# A Helical Minibinder on a Deinococcaceae Protein-Tyrosine-Phosphatase

## The tryptophan loop and its surroundings

The most distinctive feature of this binding site is a tryptophan in a loop, with an aspartate just before it and a histidine just after. It belongs to a protein-tyrosine-phosphatase from Deinococcaceae, a member of a class of enzymes that remove phosphate from tyrosine residues. A large aromatic side chain like this one can offer a binder a broad nonpolar surface, while its charged and polar neighbors call for a different kind of partner.

Target sequence: MKVLTVCLGNICRSPLAEVLVRKAFQDAGIEATVDSAGTGDWHLGELPDPRARKVAADHGIALTHPARQLSAQDFSDFDHILVMDEQNLRTVKKLQPTTSKARVKMIRDFDPLGKGAVPDPYYGTDEDFQVVWTMLERAANGFAASVAEQQTVQL

The tryptophan is Trp42, between Asp41 and His43. Around it on the target lie Leu8, Thr39 and Glu46, a loop containing Tyr122 and Tyr123, and a helical stretch with Glu86, Gln87, Arg90, Thr91 and Lys94. Asp128 sits on another helix. The site therefore mixes aromatic surface with both positive and negative charge.

The starting design was a minibinder of 86 residues.

Starting design: QRRLERARAALAKELAAALEELRGARNLDALDKAMDAIHRMMHRAYRRYEDSPSLMALLKDFHRDFTRLYNEKADRFEEEEEARRF

Its helices 2 and 3 formed the interface. On helix 2, binder residues His39 and Arg40 lay against the target's Trp42, and Arg40 also paired with the target's Asp41. On helix 3, the binder's Lys60 paired with the target's Asp128, and its Glu78 with the target's Arg90.

The structures are computed models, and the direction of each change in binding was likewise calculated, never confirmed by experiment. Each design below was compared with the best design so far. Its substitutions were kept only if it was predicted to be better; otherwise the next design began again from the unchanged best.

## Lys94, the aromatic loops and Glu86

The first substitution was D32W, on helix 2. The binder's Asp32 had formed a salt bridge with the target's Lys94. The change was disfavored by the calculation, and Asp32 was retained. In the model, Trp32 rested against the target's Arg90 and Lys94, and the binder's Asn71 gained a hydrogen bond to Arg90, but the binder's His43 lost its packing against the target's Tyr122. The likely reason for the loss is that tryptophan carries no negative charge to pair with Lys94.

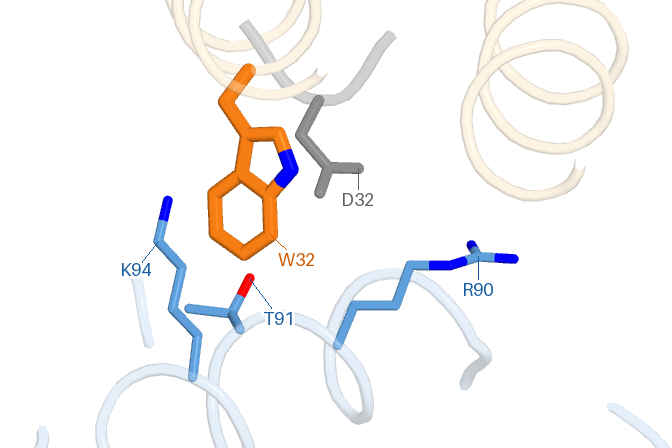
D32W on binder helix 2, with the old side chain in gray, the new one in orange, and the target's Arg90, Thr91 and Lys94 in blue. Here and below, any dashes link polar atoms that lie close in one sampled model; only those that persist from model to model count as bonds in the text.

The next design carried H43F. The binder's His43, also on helix 2, had been hydrogen-bonded to the target's Trp42 and Tyr123 and had lain against Trp42, Tyr122 and Tyr123; its backbone made a further hydrogen bond to Tyr123. Predicted affinity was essentially unchanged, so His43 stayed. Phe43 gave up the hydrogen bonds but kept the aromatic contacts and added one with the target's Leu8. The extra nonpolar contact may have offset the lost polar ones.

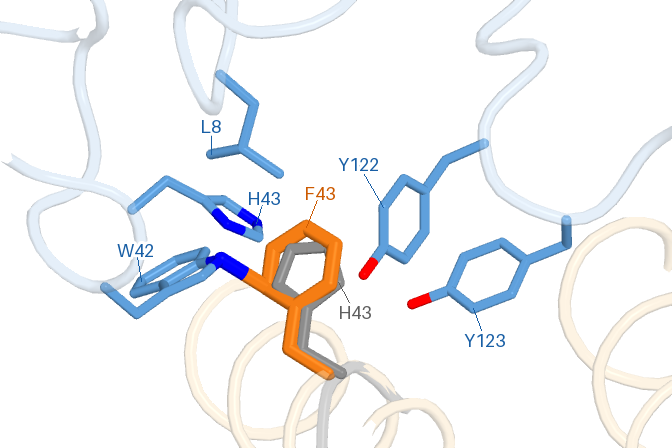
H43F beside the target's Leu8, Trp42, His43, Tyr122 and Tyr123.

N71D came next, on helix 3. The binder's Asn71 had only grazed the target's Glu86. The calculation showed no clear preference between the two residues, and asparagine was kept. Asp71 made the same marginal contact. Two negative charges near each other would normally be unwelcome, but the contact was perhaps too slight for this to matter.

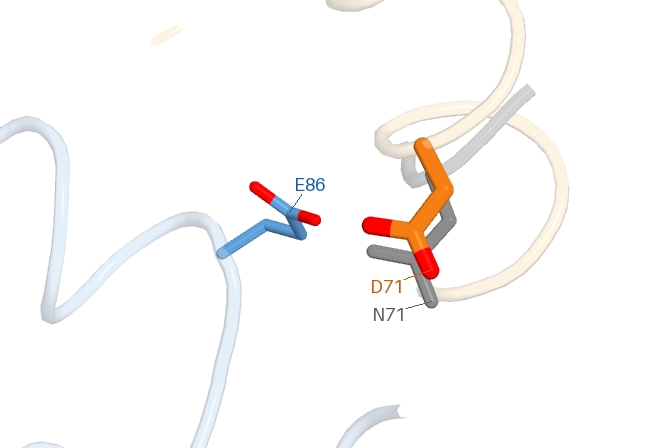
N71D near the target's Glu86.

## Helix 2 along Arg90, Tyr123 and Trp42

Two substitutions were then made together, L28Y/M42V. The binder's Leu28 had just brushed the target's Arg90, while its Met42 had lain against the target's Tyr123. The pair produced a large predicted loss, and neither was kept. The model did not place the new side chains reliably, so their contacts cannot be described. Nor can the loss be assigned to one position, since the two changes were made at once.

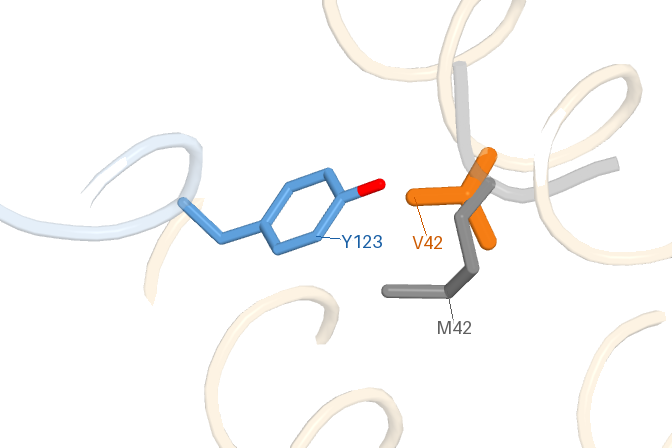
M42V, one of the two substitutions in this design, with the target's Tyr123.

H39W tested the binder residue at the center of the tryptophan contact. His39 had rested against the target's Leu8 and Trp42 and had formed a hydrogen bond with the target's Gln87. The tryptophan was predicted to destabilize the complex strongly, and His39 remained. No dependable placement of Trp39 emerged. Its much larger side chain may have been too big for the space that histidine had filled.

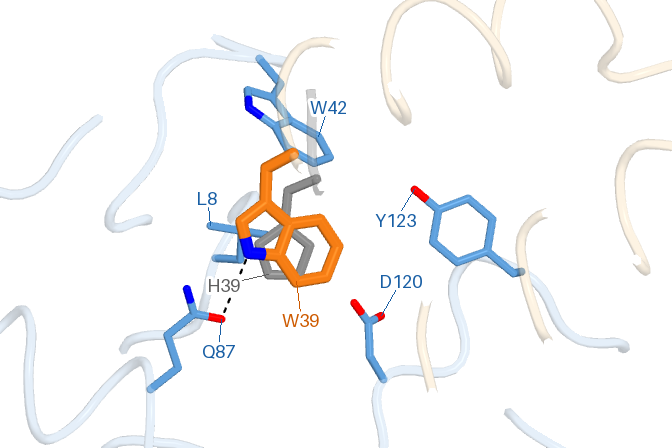
H39W among the target's Leu8, Trp42, Gln87, Asp120 and Tyr123.

## Helix 3 from Asp128 to Arg90

K60V changed a charged residue on helix 3. The binder's Lys60 had formed a salt bridge with the target's Asp128. Predicted affinity decreased, and the lysine was kept. Val60 made only faint contact with the target's Tyr123. An uncharged side chain cannot pair with Asp128, which probably accounts for the loss.

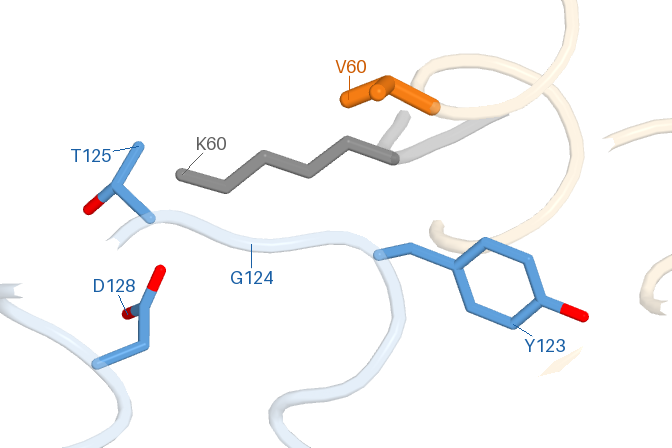
K60V near the target's Tyr123, Gly124, Thr125 and Asp128.

In Y70N, the binder's Tyr70 was replaced farther along helix 3, where it had lain against the target's Gln87. The outcome was a predicted loss, leaving Tyr70 in place. The position of Asn70 was too uncertain for its contacts to be read. Asparagine is smaller and has no aromatic ring, so it probably offered Gln87 less surface.

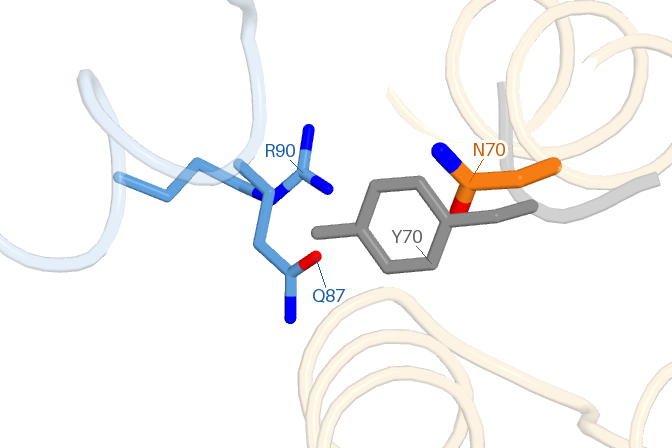
Y70N near the target's Gln87 and Arg90.

L59R placed a positive charge where the binder's Leu59 had rested against the target's Tyr123. This design too was disfavored by the calculation, and leucine was retained. Arg59 still lay against Tyr123, but contacts on the neighboring helix disappeared: the binder's His43 no longer lay against the target's Tyr122, and the binder's Tyr46 lost both its hydrogen bond to the target's Arg51 and its packing against Tyr123. A long, charged side chain may have been a poor substitute for a compact nonpolar one here.

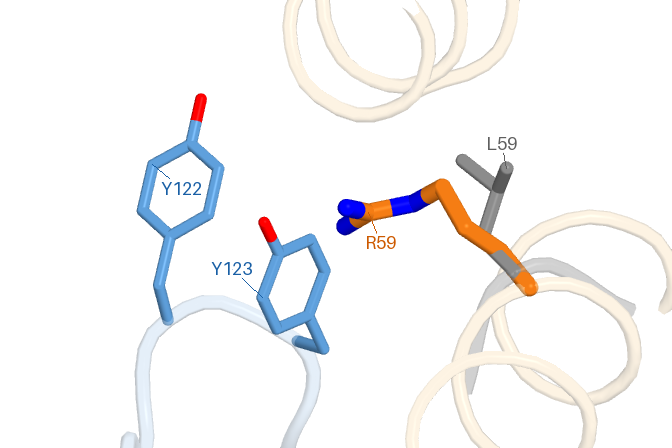
L59R with the target's Tyr122 and Tyr123.

The substitution E78M removed a negative charge. The binder's Glu78 had formed a salt bridge with the target's Arg90. The complex was predicted to be less stable, and Glu78 was kept. The model gave no trustworthy position for Met78. Methionine cannot supply the charge that glutamate had offered Arg90, which is the probable cause.

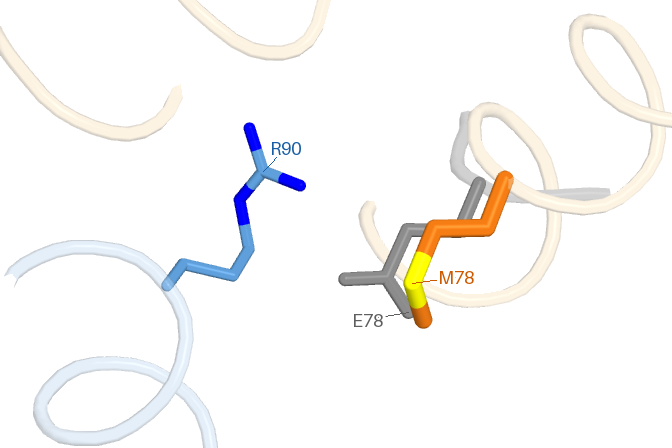
E78M near the target's Arg90.

Position 70 was then revisited with Y70F, a change that removes only a hydroxyl group. As before, the binder's Tyr70 had lain against the target's Gln87. Predicted affinity decreased, so tyrosine again remained. Phe70 kept the contact with Gln87, and the backbone of the binder's Asp32 gained a hydrogen bond to that same residue. The binder's Glu78 also came close to the target's Glu86, placing two like charges near each other. That may have contributed, but the contacts do not fully explain the loss.

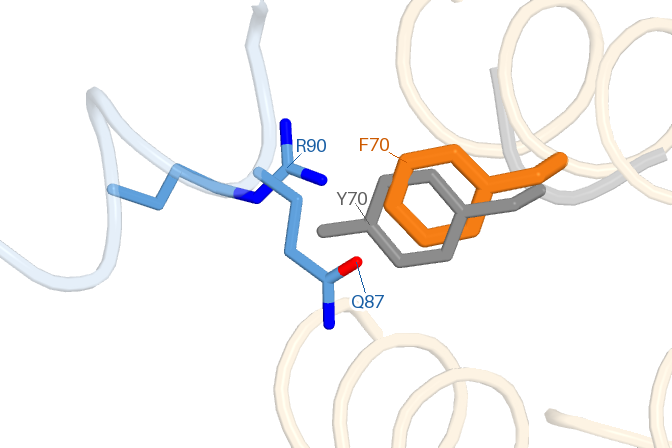
Y70F in the design with Ala74, beside the target's Gln87 and Arg90.

H63T altered another helix 3 residue. The binder's His63 had rested against the target's Asp120 and Tyr123. The calculation gave a predicted loss, and histidine was kept. Thr63 had no dependable placement. Threonine is smaller and lacks an aromatic ring, so it may have left part of this surface uncovered.

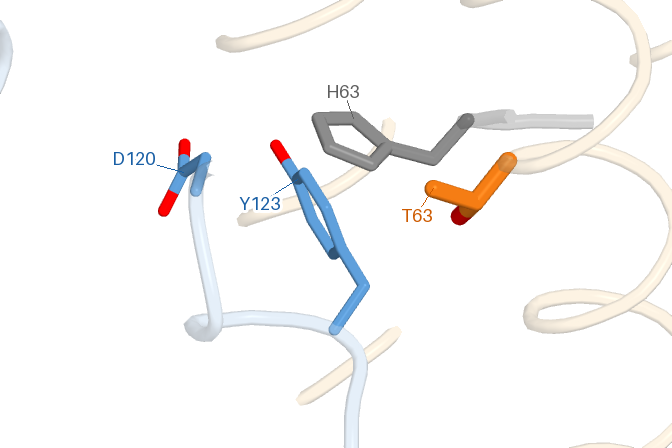
H63T with the target's Asp120 and Tyr123.

## Both helices around Arg90

L28R returned to helix 2, this time as a single substitution. The binder's Leu28 had touched the target's Arg90 only lightly. Even so, the design was predicted to destabilize the complex by a wide margin, and Leu28 stayed. The placement of Arg28 was unreliable. One plausible reason is that arginine brought a positive charge toward a target residue that already carries one.

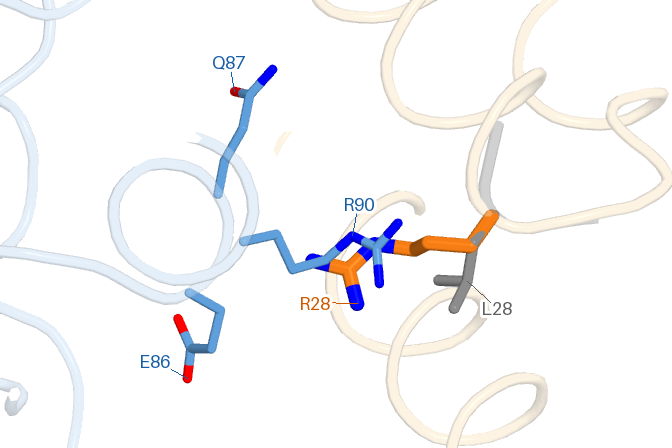
L28R laid onto the earlier design's pose, near the target's Glu86, Gln87 and Arg90.

With E78L, the salt bridge between the binder's Glu78 and the target's Arg90 was tested again. The result was another predicted loss, and glutamate remained. Leu78 made no lasting contact with the target. Like methionine, leucine has no charge to offer Arg90, so the two results support the same inference.

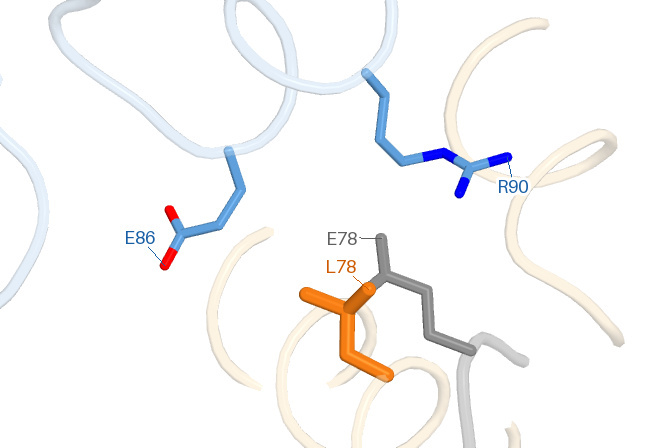
E78L near the target's Glu86 and Arg90.

A74G was a much smaller change, on the same helix. The binder's Ala74 had made no lasting contact with the target. Here predicted affinity increased, and Gly74 was carried forward in the new best design. Gly74 itself only skimmed the target's Arg90. Its neighbors changed more: the binder's Asn71 now lay against the target's Glu86, and Glu78 packed against Arg90. Glycine is smaller than alanine, which may have let the surrounding side chains settle closer to the target.

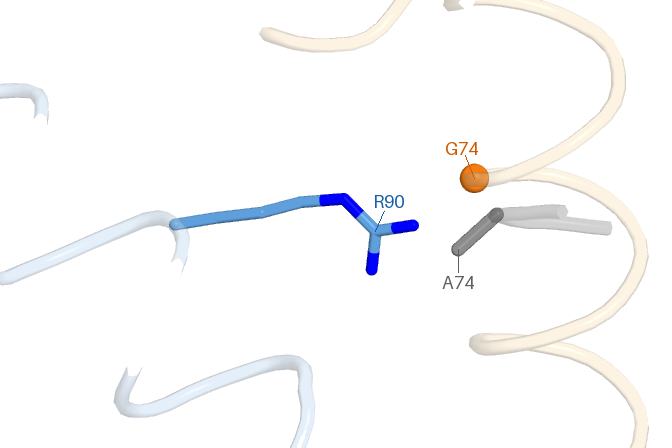
A74G near the target's Arg90.

## Helix 2 between Lys94 and Trp42

The pair D32L/D36F replaced two aspartates on helix 2. The binder's Asp32 had formed its salt bridge with the target's Lys94, and Asp36 had been hydrogen-bonded to the target's Gln87. The pair gave a predicted gain, and both substitutions were carried forward alongside Gly74. Leu32 lay against Lys94, while Phe36 reached the target's Leu8, Thr39, Trp42 and Thr91. The backbone hydrogen bond from the binder's His43 to the target's Tyr123 was lost. The added nonpolar surface probably outweighed the lost polar contacts, but this design cannot show how much each substitution contributed.

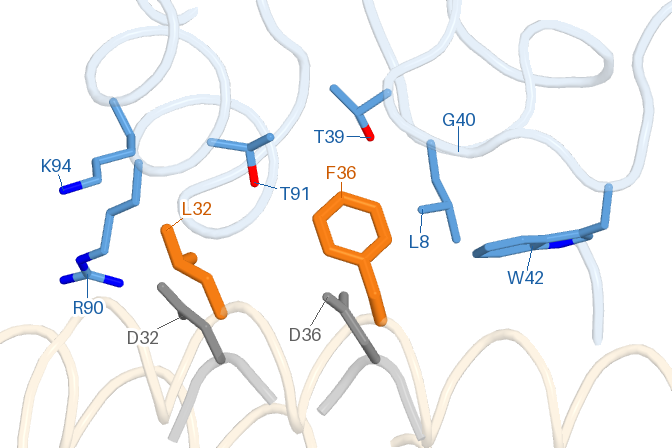
D32L/D36F among the target's Leu8, Thr39, Gly40, Trp42, Arg90, Thr91 and Lys94.

## Gln87 and the edges of helix 2

Y70F was tried once more, now in a binder that carried Leu32, Phe36 and Gly74. In this setting the binder's Tyr70 had lain against both Gln87 and Arg90 of the target. The substitution was favored by the calculation, and Phe70 joined the best design so far. It kept both contacts, and the binder's Leu28 now packed against Arg90 as well. The same substitution had been a predicted loss in the starting design, so its effect evidently depended on the surrounding residues. Which of the earlier changes made the difference is not known.

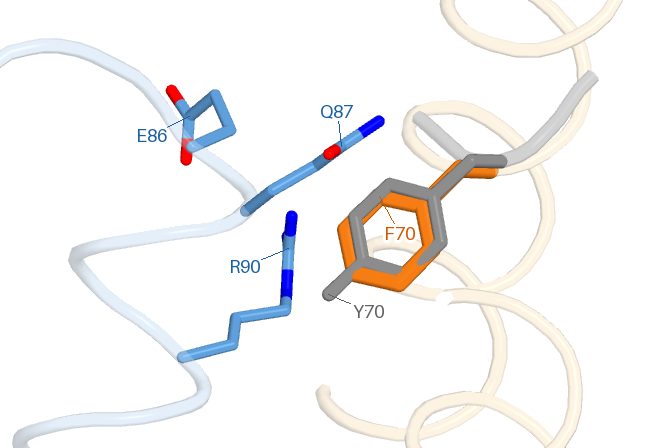
Y70F in the design with Leu32, Phe36 and Gly74, beside the target's Glu86, Gln87 and Arg90.

K33R exchanged one positively charged residue for another. The binder's Lys33, on helix 2, had made no lasting contact with the target. No meaningful change in affinity was predicted, and lysine was kept. Arg33 made no lasting contact either, which fits the neutral outcome.

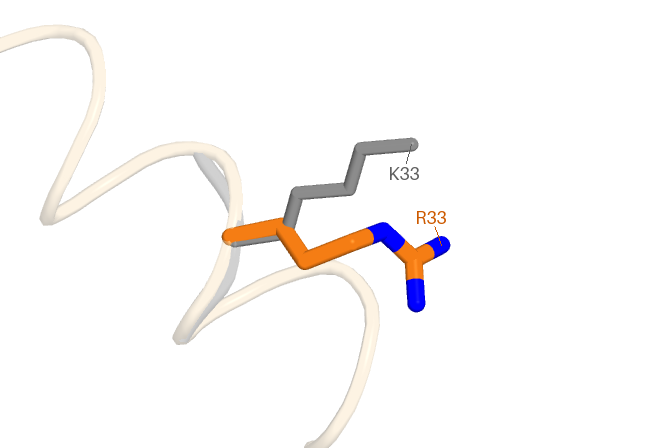
K33R on binder helix 2, with no target residue close enough to be drawn.

M42S/R47K combined two changes on helix 2. The binder's Met42 had lain against the target's Tyr123. Its Arg47 had formed a salt bridge with the target's Glu46, and its side chain had been hydrogen-bonded to the backbone of the target's Trp42. The calculation placed this design level with the best so far, and neither change was adopted. Ser42 kept its contact with Tyr123 and added a hydrogen bond to it, whereas Lys47 only skimmed the target's Tyr122. The binder's Lys60 also came to rest against Tyr123, and its Asp75 moved near the like-charged Glu86 of the target. Gains and losses may have canceled, though the separate effects cannot be told apart.

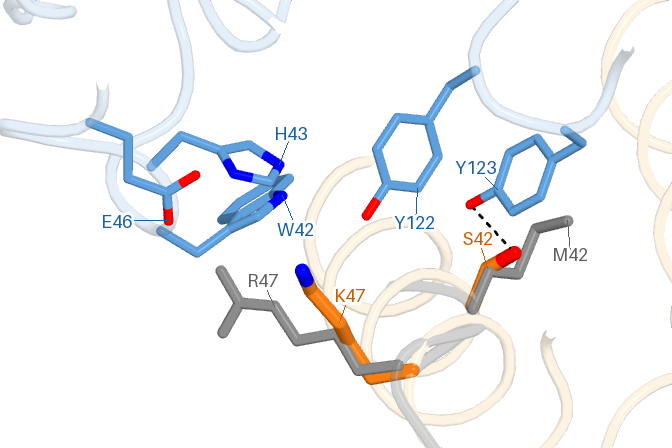
M42S/R47K near the target's Trp42, His43, Glu46, Tyr122 and Tyr123.

## The finished interface

The overall best design carried D32L, D36F, Y70F and A74G. Relative to the starting design, it showed a large predicted gain in affinity, and its modelled interface was confident. Whether it binds in reality is unknown.

Final design: QRRLERARAALAKELAAALEELRGARNLDALLKAMFAIHRMMHRAYRRYEDSPSLMALLKDFHRDFTRLFNEKGDRFEEEEEARRF

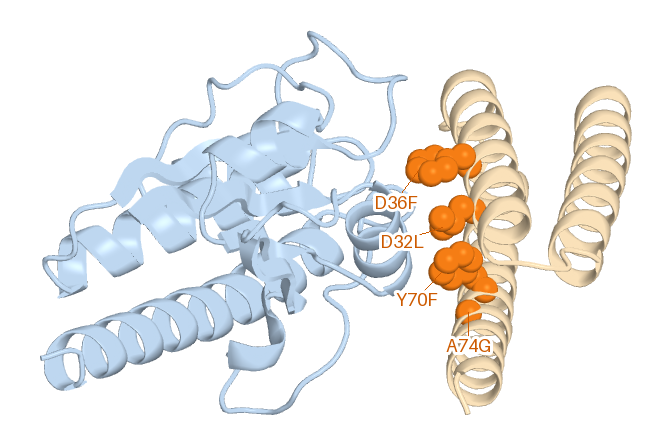
The whole final complex, with the target in pale blue, the binder in pale orange, and the side chains that differ from the start shown as orange spheres.

## What this target wants from a binder

Around the target's Trp42, the predictions favor nonpolar and aromatic side chains of suitable size. Phe36 on the binder covers Leu8, Thr39, Trp42 and Thr91, although its gain was seen only together with Leu32. His39 is best kept, since tryptophan there brought a large predicted loss. Position 43 accepted either histidine or phenylalanine; nothing without an aromatic ring was tried.

Near the target's Arg90, the predictions favor a negative charge at binder position 78, where methionine and leucine both lost. Leucine is preferred at position 28: arginine alone was strongly disfavored, and tyrosine fared badly too, though only alongside M42V. Position 70 favors an aromatic residue over asparagine, but the choice between tyrosine and phenylalanine depends on its surroundings. Glycine at position 74 is favored over alanine.

For the target's Lys94, charge is not the only option. Tryptophan at position 32 was disfavored, while leucine belonged to a successful pair. Asp29, which was never varied, still forms a salt bridge with Lys94 in the final model.

Over the target's Tyr123, the predictions favor leucine at position 59 rather than arginine, and histidine at position 63 rather than threonine. Position 42 is less clear, because it was changed only in combination with other residues. At the target's Asp128, a positively charged residue is favored at position 60, where valine lost.

The main things to avoid are removing a charge that pairs with an oppositely charged target residue without adding useful contact in return, placing a positive charge beside Arg90, and forcing a bulky ring into the space held by His39. A substitution that fails in one design may also deserve a second trial after its neighbors have changed, as Y70F showed.